Replacements in a minibinder against a Cytophagales dioxygenase domain protein

A target tryptophan sits at one edge of a largely helical, hydrophobic site on this intradiol ring-cleavage dioxygenases domain-containing protein from Cytophagales. Every structure and outcome described here is computed, not measured.

Target: MMKPTIYLFVWAICLPLVCQAQKWGEKINTLRAQLTPHVTHAVYDSLHFIITEHYLQVTAEERSKIRDSLKKHAHWSTEKLCTDTEKGEKIIISGRVVDEQNKPIPTVQLAIFQADNNGYYAPSDSVSKKMSENDPRLFGFITTDKSGNYLFQTIRPASYPIQYNGRTIPQHIHINTNAVGYNARAIQMVFERDPAMNESYWQDWARKQNYPVVRLTIGKDKRLFGAYDLVLTRVGQGK

Starting 70-residue binder: SREEEKRKRFKKFFKKLVKFIEAKSSSDDDASEEEVEEALEEALEALDEWAEVTTPESVEAALIVIAALA

Co-folded model of the target and the binder:
């Protein structure tokens, strides 16, 4: 029989490690049982949360690697670019991706990113005075469903705090498309009631690029809704 | 400082988490399975240290990622 002192010593030394390892092991097994039907979606949501919540504590290279991983997991047609605590006017954007004959295009990957309510992509932009479009804090990835549907929730981005030739730059959301057999687009979605969009310069710019000009209307919970169908062209058919 | 220690522990954990994710995405052979197991253990060790200084919500998100891929 082991003496009481030996048992207590082993118990005291091992208990913290065993409890920590036991706690993580039990929690992990419980989560695996709960997450089985949603494993890929749960990974996406949790990685997205970690990288956005702790943005300043990771390198831009590490953030880029995680965004690449999130892109691989993005097979849902809906996404949130930020939590509900994000400062700004809450919006929902939906629509279809269609061809030039208005036929829906399934399995179009959308890479979506935008500035925040202060007009910055990265927290460091306010200091550096650079717009870090390649390292956005507010981003997401989705893939259109069988009917070509997409939907994302976010805030209405602010205009950049810099001007272009004395003009306020329109509030906009970037949407980059990737679809087998279709020409990629780098779309900038702008808003009909943005004062900057009253200028003919920006109206002409959006028209020439066939950029969506979205009307936002009030829905439930004071969240604004906009709908707009995006058009893609097939590779080798006139573009 | 406390803030510097929080950042240090998160950076260590996050580096291990990325390594685990990368190992899991390439696990189609025996060597990859051993690499995944080693990366998992390292991530859990770093999580133990980070968990002492971060929020329960962050720990839960980290556990979800690990659980879904383990």
């Amino acid at each position: 029989m082991m003496k009481p002192t030996i048992y207590l010593f082993v118990w005291a030394i091992c208990l913290p490690l065993v409890c920590q390892a036991q706690k993580w092991g039990e929690k992990i097994n419980t989560l695996r049982a709960q997450l089985t039907p949603h494993v890929t979606h749960a990974v996406y949501d949790s990685l997205h949360f970690i990288i956005t919540e702790h943005y300043l504590q990771v390198t831009a290279e590490e953030r880029s690697k995680i965004r690449d991983s999130l892109k691989k997991h993005a097979h849902w047609s809906t996404e949130k670019l930020c939590t509900d605590t994000e400062k700004g006017e809450k919006i929902i954007i939906s629509g279809r991706v269609v061809d030039e004959q208005n036929k829906p295009i399934p399995t179009v990957q959308l890479a979506i990113f935008q500035a925040d309510n202060n007009g910055y992509y990265a927290p460091s932009d306010s200091v550096s005075k650079k717009m870090s479009e390649n390292d956005p804090r507010l981003f997401g990835f989705i893939t259109t469903d069988k009917s070509g549907n997409y939907l994302f929730q976010t805030i209405r981005p602010a205009s950049y705090p810099i001007q272009y030739n004395g003009r306020t730059i329109p509030q906009h959301i970037h949407i980059n498309t990737n679809a087998v057999g279709y020409n990629a687009r780098a779309i900038q979605m702008v808003f009909e009631r943005d004062p900057a969009m009253n200028e003919s310069y920006w109206q002409d710019w959006a028209r020439k690029q066939n950029y969506p000009v979205v009307r936002l209307t009030i829905g439930k919970d004071k969240r604004l809704f906009g709908a707009y169908d995006l058009v893609l062209t097939r590779v080798g058919q006139g573009k | 400082s406390r803030e510097e220690e929080k950042r240090k522990r998160f950076k260590k954990f996050f580096k291990k988490l990325v390594k685990f994710i990368e190992a899991k995405s390439s696990s189609d052979d025996d060597a990859s399975e051993e690499e995944v197991e080693e990366a998992l253990e390292e991530a859990l060790e770093a999580l133990d240290e980070w968990a002492e200084v971060t929020t329960p919500e962050s720990v839960e998100a980290a556990l979800i990622v690990i659980a879904a891929l383990a």

Binder helix 1 lies against target I50, Q57 and V58, helix 2 meets target W24, and helix 3 runs across the site's middle. Each round modifies the running best, initially the starting design, and is compared with it.

Round 1. E57D shortens a helix 3 acid that rests on target F49. The change is predicted to be neutral and is not kept. D57 still reaches target F49, suggesting that this contact does not need the longer chain.

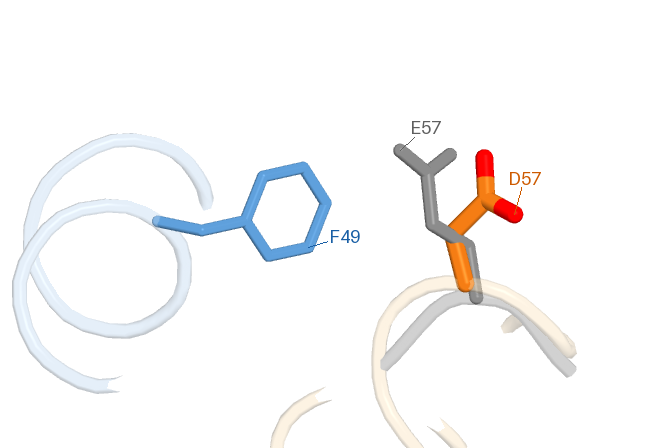
E57D beside target F49, with the old side chain gray, the new one orange and target residues blue. The close-ups each come from a single predicted structure, whose polar contacts are dashed; only those that persist from model to model count as bonds in the text.

Round 2. F14L/A67F alters a helix 1 ring lying on target I50, V58, E62 and I66, and a helix 3 alanine against target I28 and L31. The modelled interaction gets much weaker, with no reliable placement of the binder. Leucine may underfill one hydrophobic patch, or phenylalanine may crowd the other.

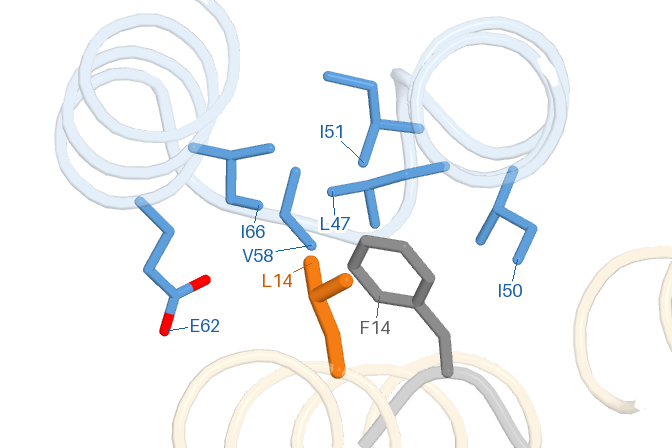
F14L with target L47, I50, I51, V58, E62 and I66.

Round 3. D48Y/E57M replaces a helix 2 acid that grazes target W24 and the acid on target F49. The pair is expected to reduce affinity. The binding pose becomes uncertain, so contacts cannot explain the loss.

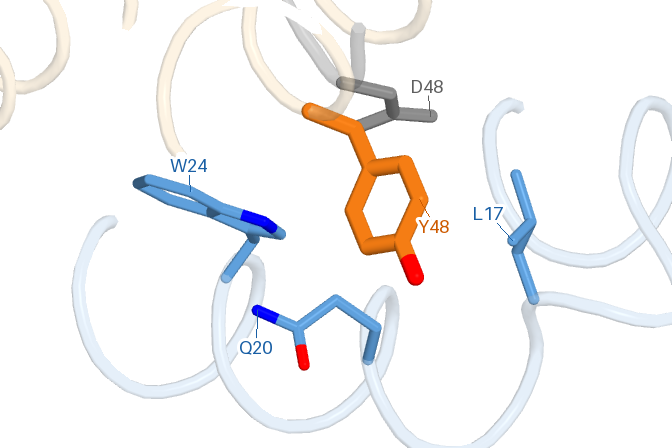
D48Y with target L17, Q20 and W24.

Round 4. E60P replaces the helix 3 glutamate that forms a salt bridge with target K27. This is computed to be unfavorable, and no dependable pose emerges. Proline removes the charge but also lacks a backbone amide hydrogen, so it may disturb the helix here.

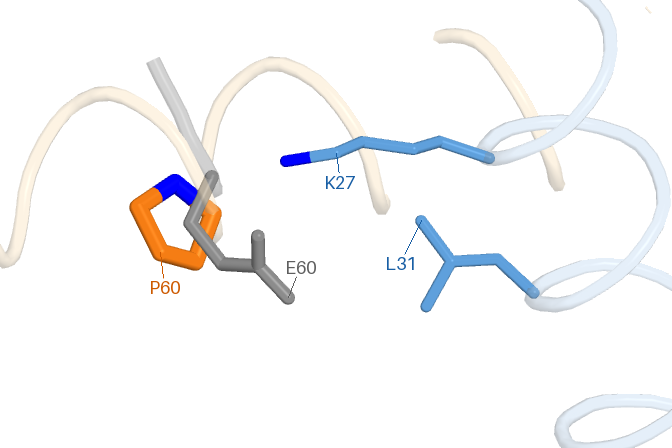
E60P with target K27 and L31.

Round 5. R7Q/E22L changes helix 1 residues that lean on target Q57 and brush target K65, respectively. Predicted affinity is essentially unchanged, and the starting design stays. Q7 keeps the contact with target Q57, while L22 finds no steady partner. Neither original charge appears essential.

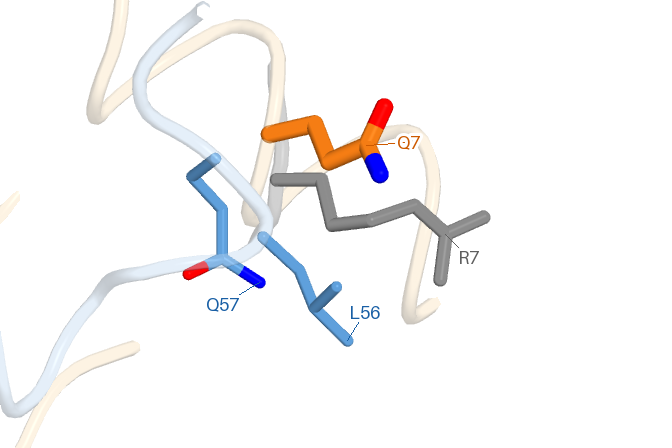
R7Q with target L56 and Q57.

Round 6. I21F/E60D/A68P changes residues contacting target L47, K27 and V39, respectively. The combination is predicted to be strongly deleterious, leaving the binder without a convincing pose. A bulky ring, a shorter acid and a proline late in helix 3 could each contribute.

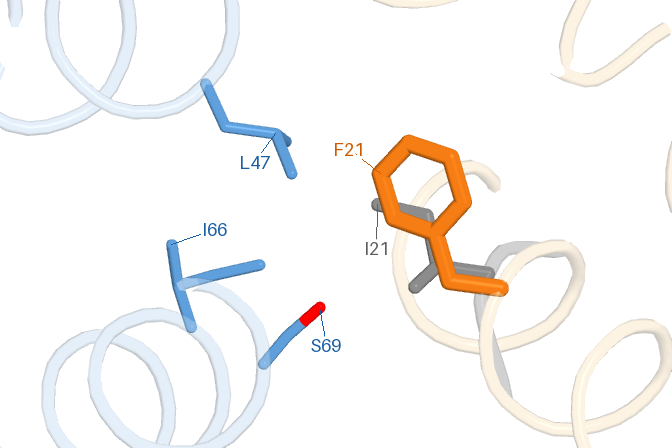
I21F laid onto the earlier design's pose, with target L47, I66 and S69.

Round 7. S58I/A61I replaces a serine hydrogen-bonded to target H54 and an alanine tucked against target S46, F49 and I50. The modelled interaction weakens sharply, and its geometry is uncertain. Isoleucine cannot make the serine's side-chain hydrogen bond, and it may be too large for position 61.

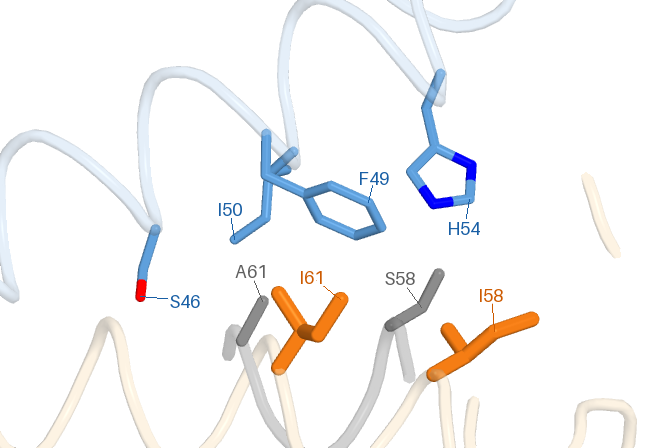
A61I and S58I laid onto the earlier design's pose, with target S46, F49, I50 and H54.

Round 8. E60K/A61F/A68R reverses the charge facing target K27 and enlarges the alanines on target F49 and V39. A large drop in affinity is expected. No trustworthy pose results, so crowding and charge repulsion remain possible explanations only.

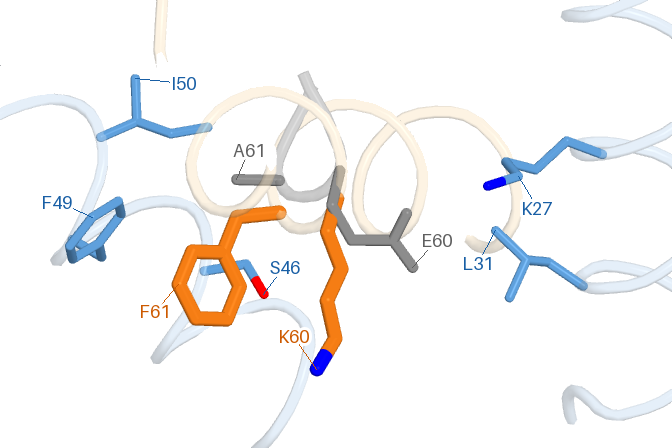
A61F and E60K with target K27, L31, S46, F49 and I50.

Round 9. K11R/L44K/S58N changes a lysine on target Q57, a helix 2 leucine on target I28, and the serine bonded to target H54. The modelled interaction gets stronger, and this becomes the running best. R11 hydrogen-bonds to the backbone of target Q57 and forms a salt bridge with target E62. K44 retains target I28 and adds packing and a backbone hydrogen bond with target W24, while N58 preserves the bond to target H54. The added polar contacts plausibly help, though no replacement is isolated.

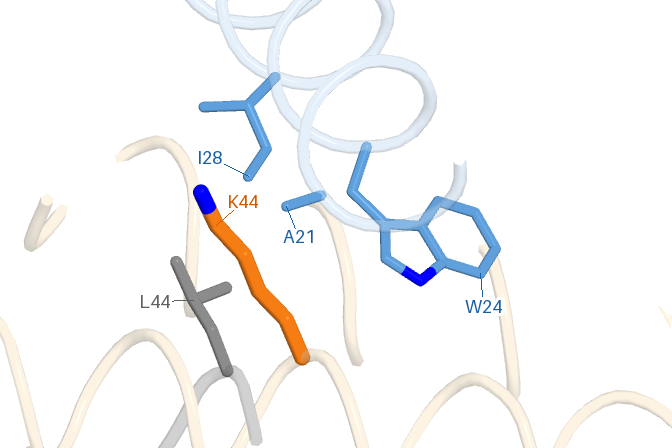
L44K with target A21, W24 and I28.

Round 10. L63K puts a charge in place of a helix 3 leucine lying on target W24. It is computed to be highly unfavorable. K63 makes no stable contact, binder K44 and I66 leave target I28, and binder N58 loses its bond to target H54. The leucine probably anchors a hydrophobic patch that accommodates a charge poorly.

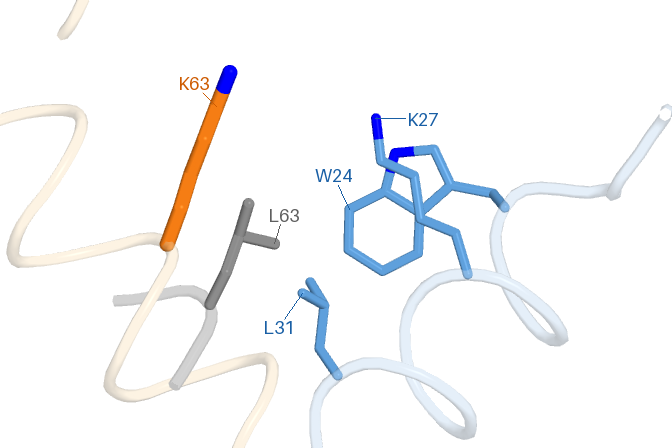
L63K with target W24, K27 and L31.

Round 11. F14I/E22D/K44L alters the ring on target I50, I51, V58, E62 and I66, an acid now paired with target K65, and the lysine on target W24 and I28. Together they are predicted to be deleterious. I14 reaches only target V58. D22 keeps the salt bridge, and L44 keeps the packing but not the hydrogen bond. Losing the ring's broad coverage is a likely contributor, consistent with round 2.

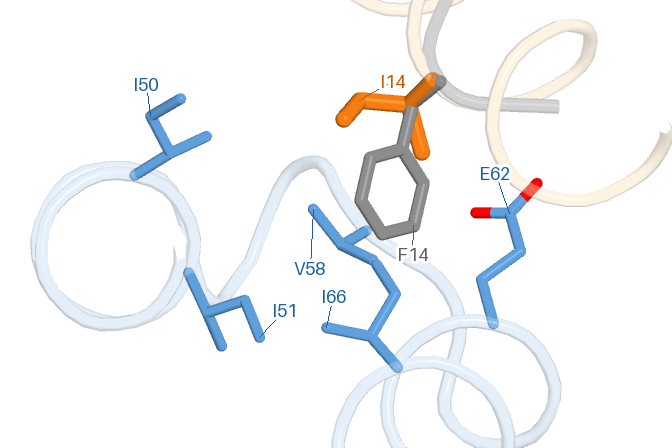
F14I with target I50, I51, V58, E62 and I66.

Round 12. N58Y/A61H/A67M enlarges helix 3 residues facing target H54, the S46/F49/I50 patch, and I28, L31 and R32, respectively. The modelled interaction gets far weaker. Y58 trades the hydrogen bond to target H54 for one to target E53, and H61 bonds to target S46. M67 loses target L31 and the backbone bond to target R32, while binder K44 and I66 leave target I28. Despite the new bonds, the extra bulk may keep the helix from seating closely.

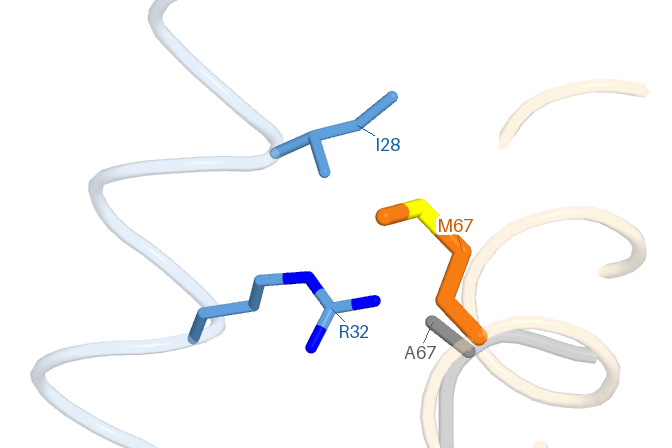
A67M with target I28 and R32, the old binder laid onto the new pose.

Round 13. R11E/A61S/I64T reverses the charge paired with target E62 and adds hydroxyls at positions facing target F49 and A42, among others. This is expected to reduce affinity greatly, and the binder cannot be placed with confidence. Repulsion from target E62 and polar groups in a nonpolar interface are both plausible causes.

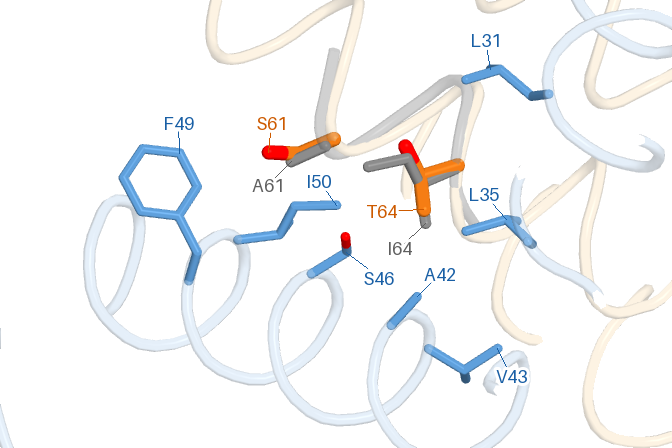
I64T and A61S with target L31, L35, A42, V43, S46, F49 and I50.

Round 14. L47N makes a helix 2 leucine on target W24 polar. The effect is predicted to be neutral, so the round 9 design stays. N47 has no lasting target contact, which suggests that this leucine matters less than binder L63.

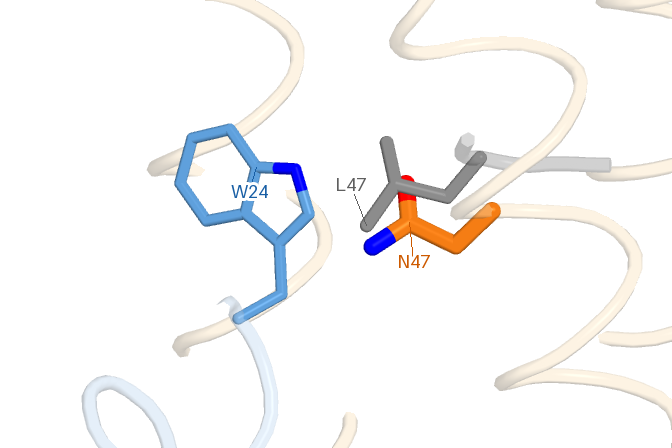
L47N beside target W24.

Round 15. E60I replaces a glutamate that, in the running best, no longer has a steady target partner. The replacement is expected to enhance affinity and is carried forward. I60 packs against target W11, C14 and V18, and binder E57, V59 and I64 also gain contacts with that target helix. A nonpolar side chain apparently engages a hydrophobic surface that the acid left unused.

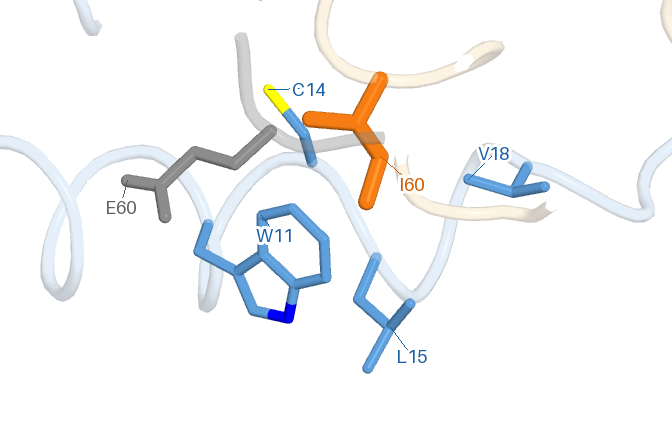
E60I with target W11, C14, L15 and V18.

Round 16. I64M/A67L/A68F changes an isoleucine on target V10, C14, A42 and S46, and the alanines near target R32. The set is computed to be unfavorable. F68 reaches target L35, V39 and V43, but M64 loses target C14 and S46. Both backbone bonds to target R32 disappear, and binder K44, L47 and D48 lose contacts with target W24. The larger residues may shift the binder.

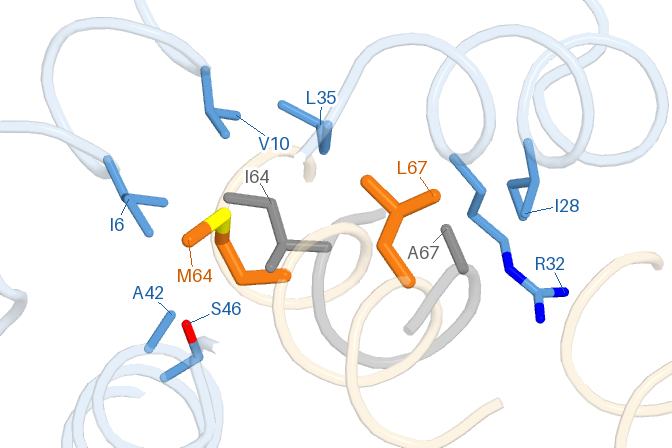
I64M and A67L with target I6, V10, I28, R32, L35, A42 and S46.

Round 17. A61P/A62G replaces the alanine on target S46, F49 and I50 and its neighbor, which only skims target I50. The pair is predicted to be beneficial and is kept. P61 and G62 meet the same target residues as before, while binder R7 and F10 regain target Q57 and I50. The contacts do not clearly explain the gain, though a compact proline may fit snugly or adjust the helix.

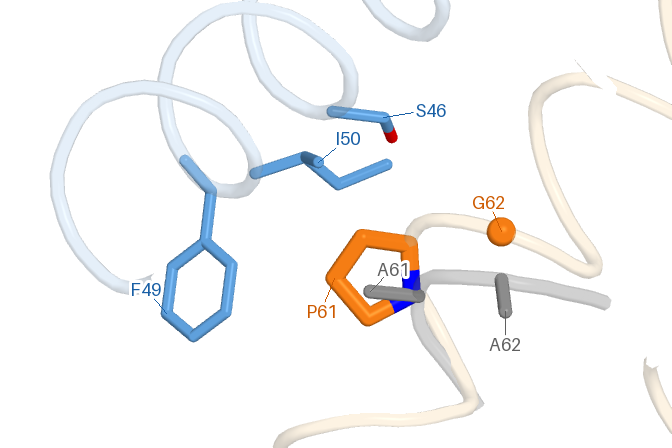
A61P and A62G with target S46, F49 and I50.

The overall best carries K11R/L44K/S58N/E60I/A61P/A62G. Its modelled interaction is far stronger than the starting design's, and its interface is predicted with confidence.

Final binder: SREEEKRKRFRKFFKKLVKFIEAKSSSDDDASEEEVEEALEEAKEALDEWAEVTTPENVIPGLIVIAALA

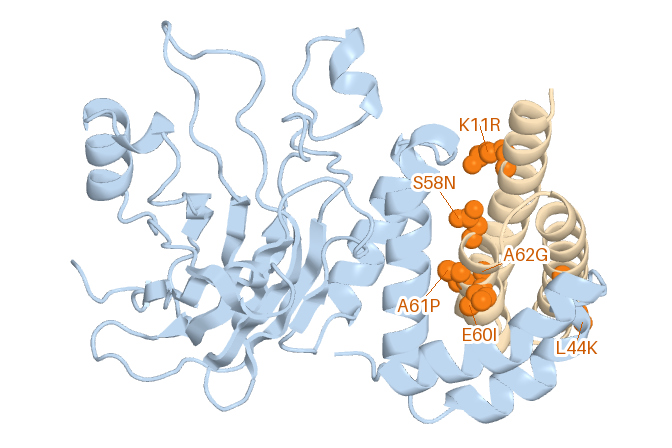
The final complex, with the target pale blue, the binder pale orange and side chains that differ from the start as orange spheres.

The predictions favor a closely fitted, nonpolar face on binder helix 3. The clearest single-replacement evidence supports L63, against target W24, I28 and L31, and I60, against target V10, W11, C14 and W24. Evidence from combined replacements suggests a compact nonpolar residue at binder 61, isoleucine at 64, alanines at 67 and 68, and the F14 ring over target I50 and V58. Around this core, the favored design has R11 paired with target E62, K44 beside target I28, and a small polar residue at 58 facing target H54.

Binder positions 7, 22, 47 and 57 tolerate some change. The predictions argue against lysine at 63 and proline at 60 and, less directly, against an acid at 11, a smaller residue at 14, or added bulk at 61, 67 and 68.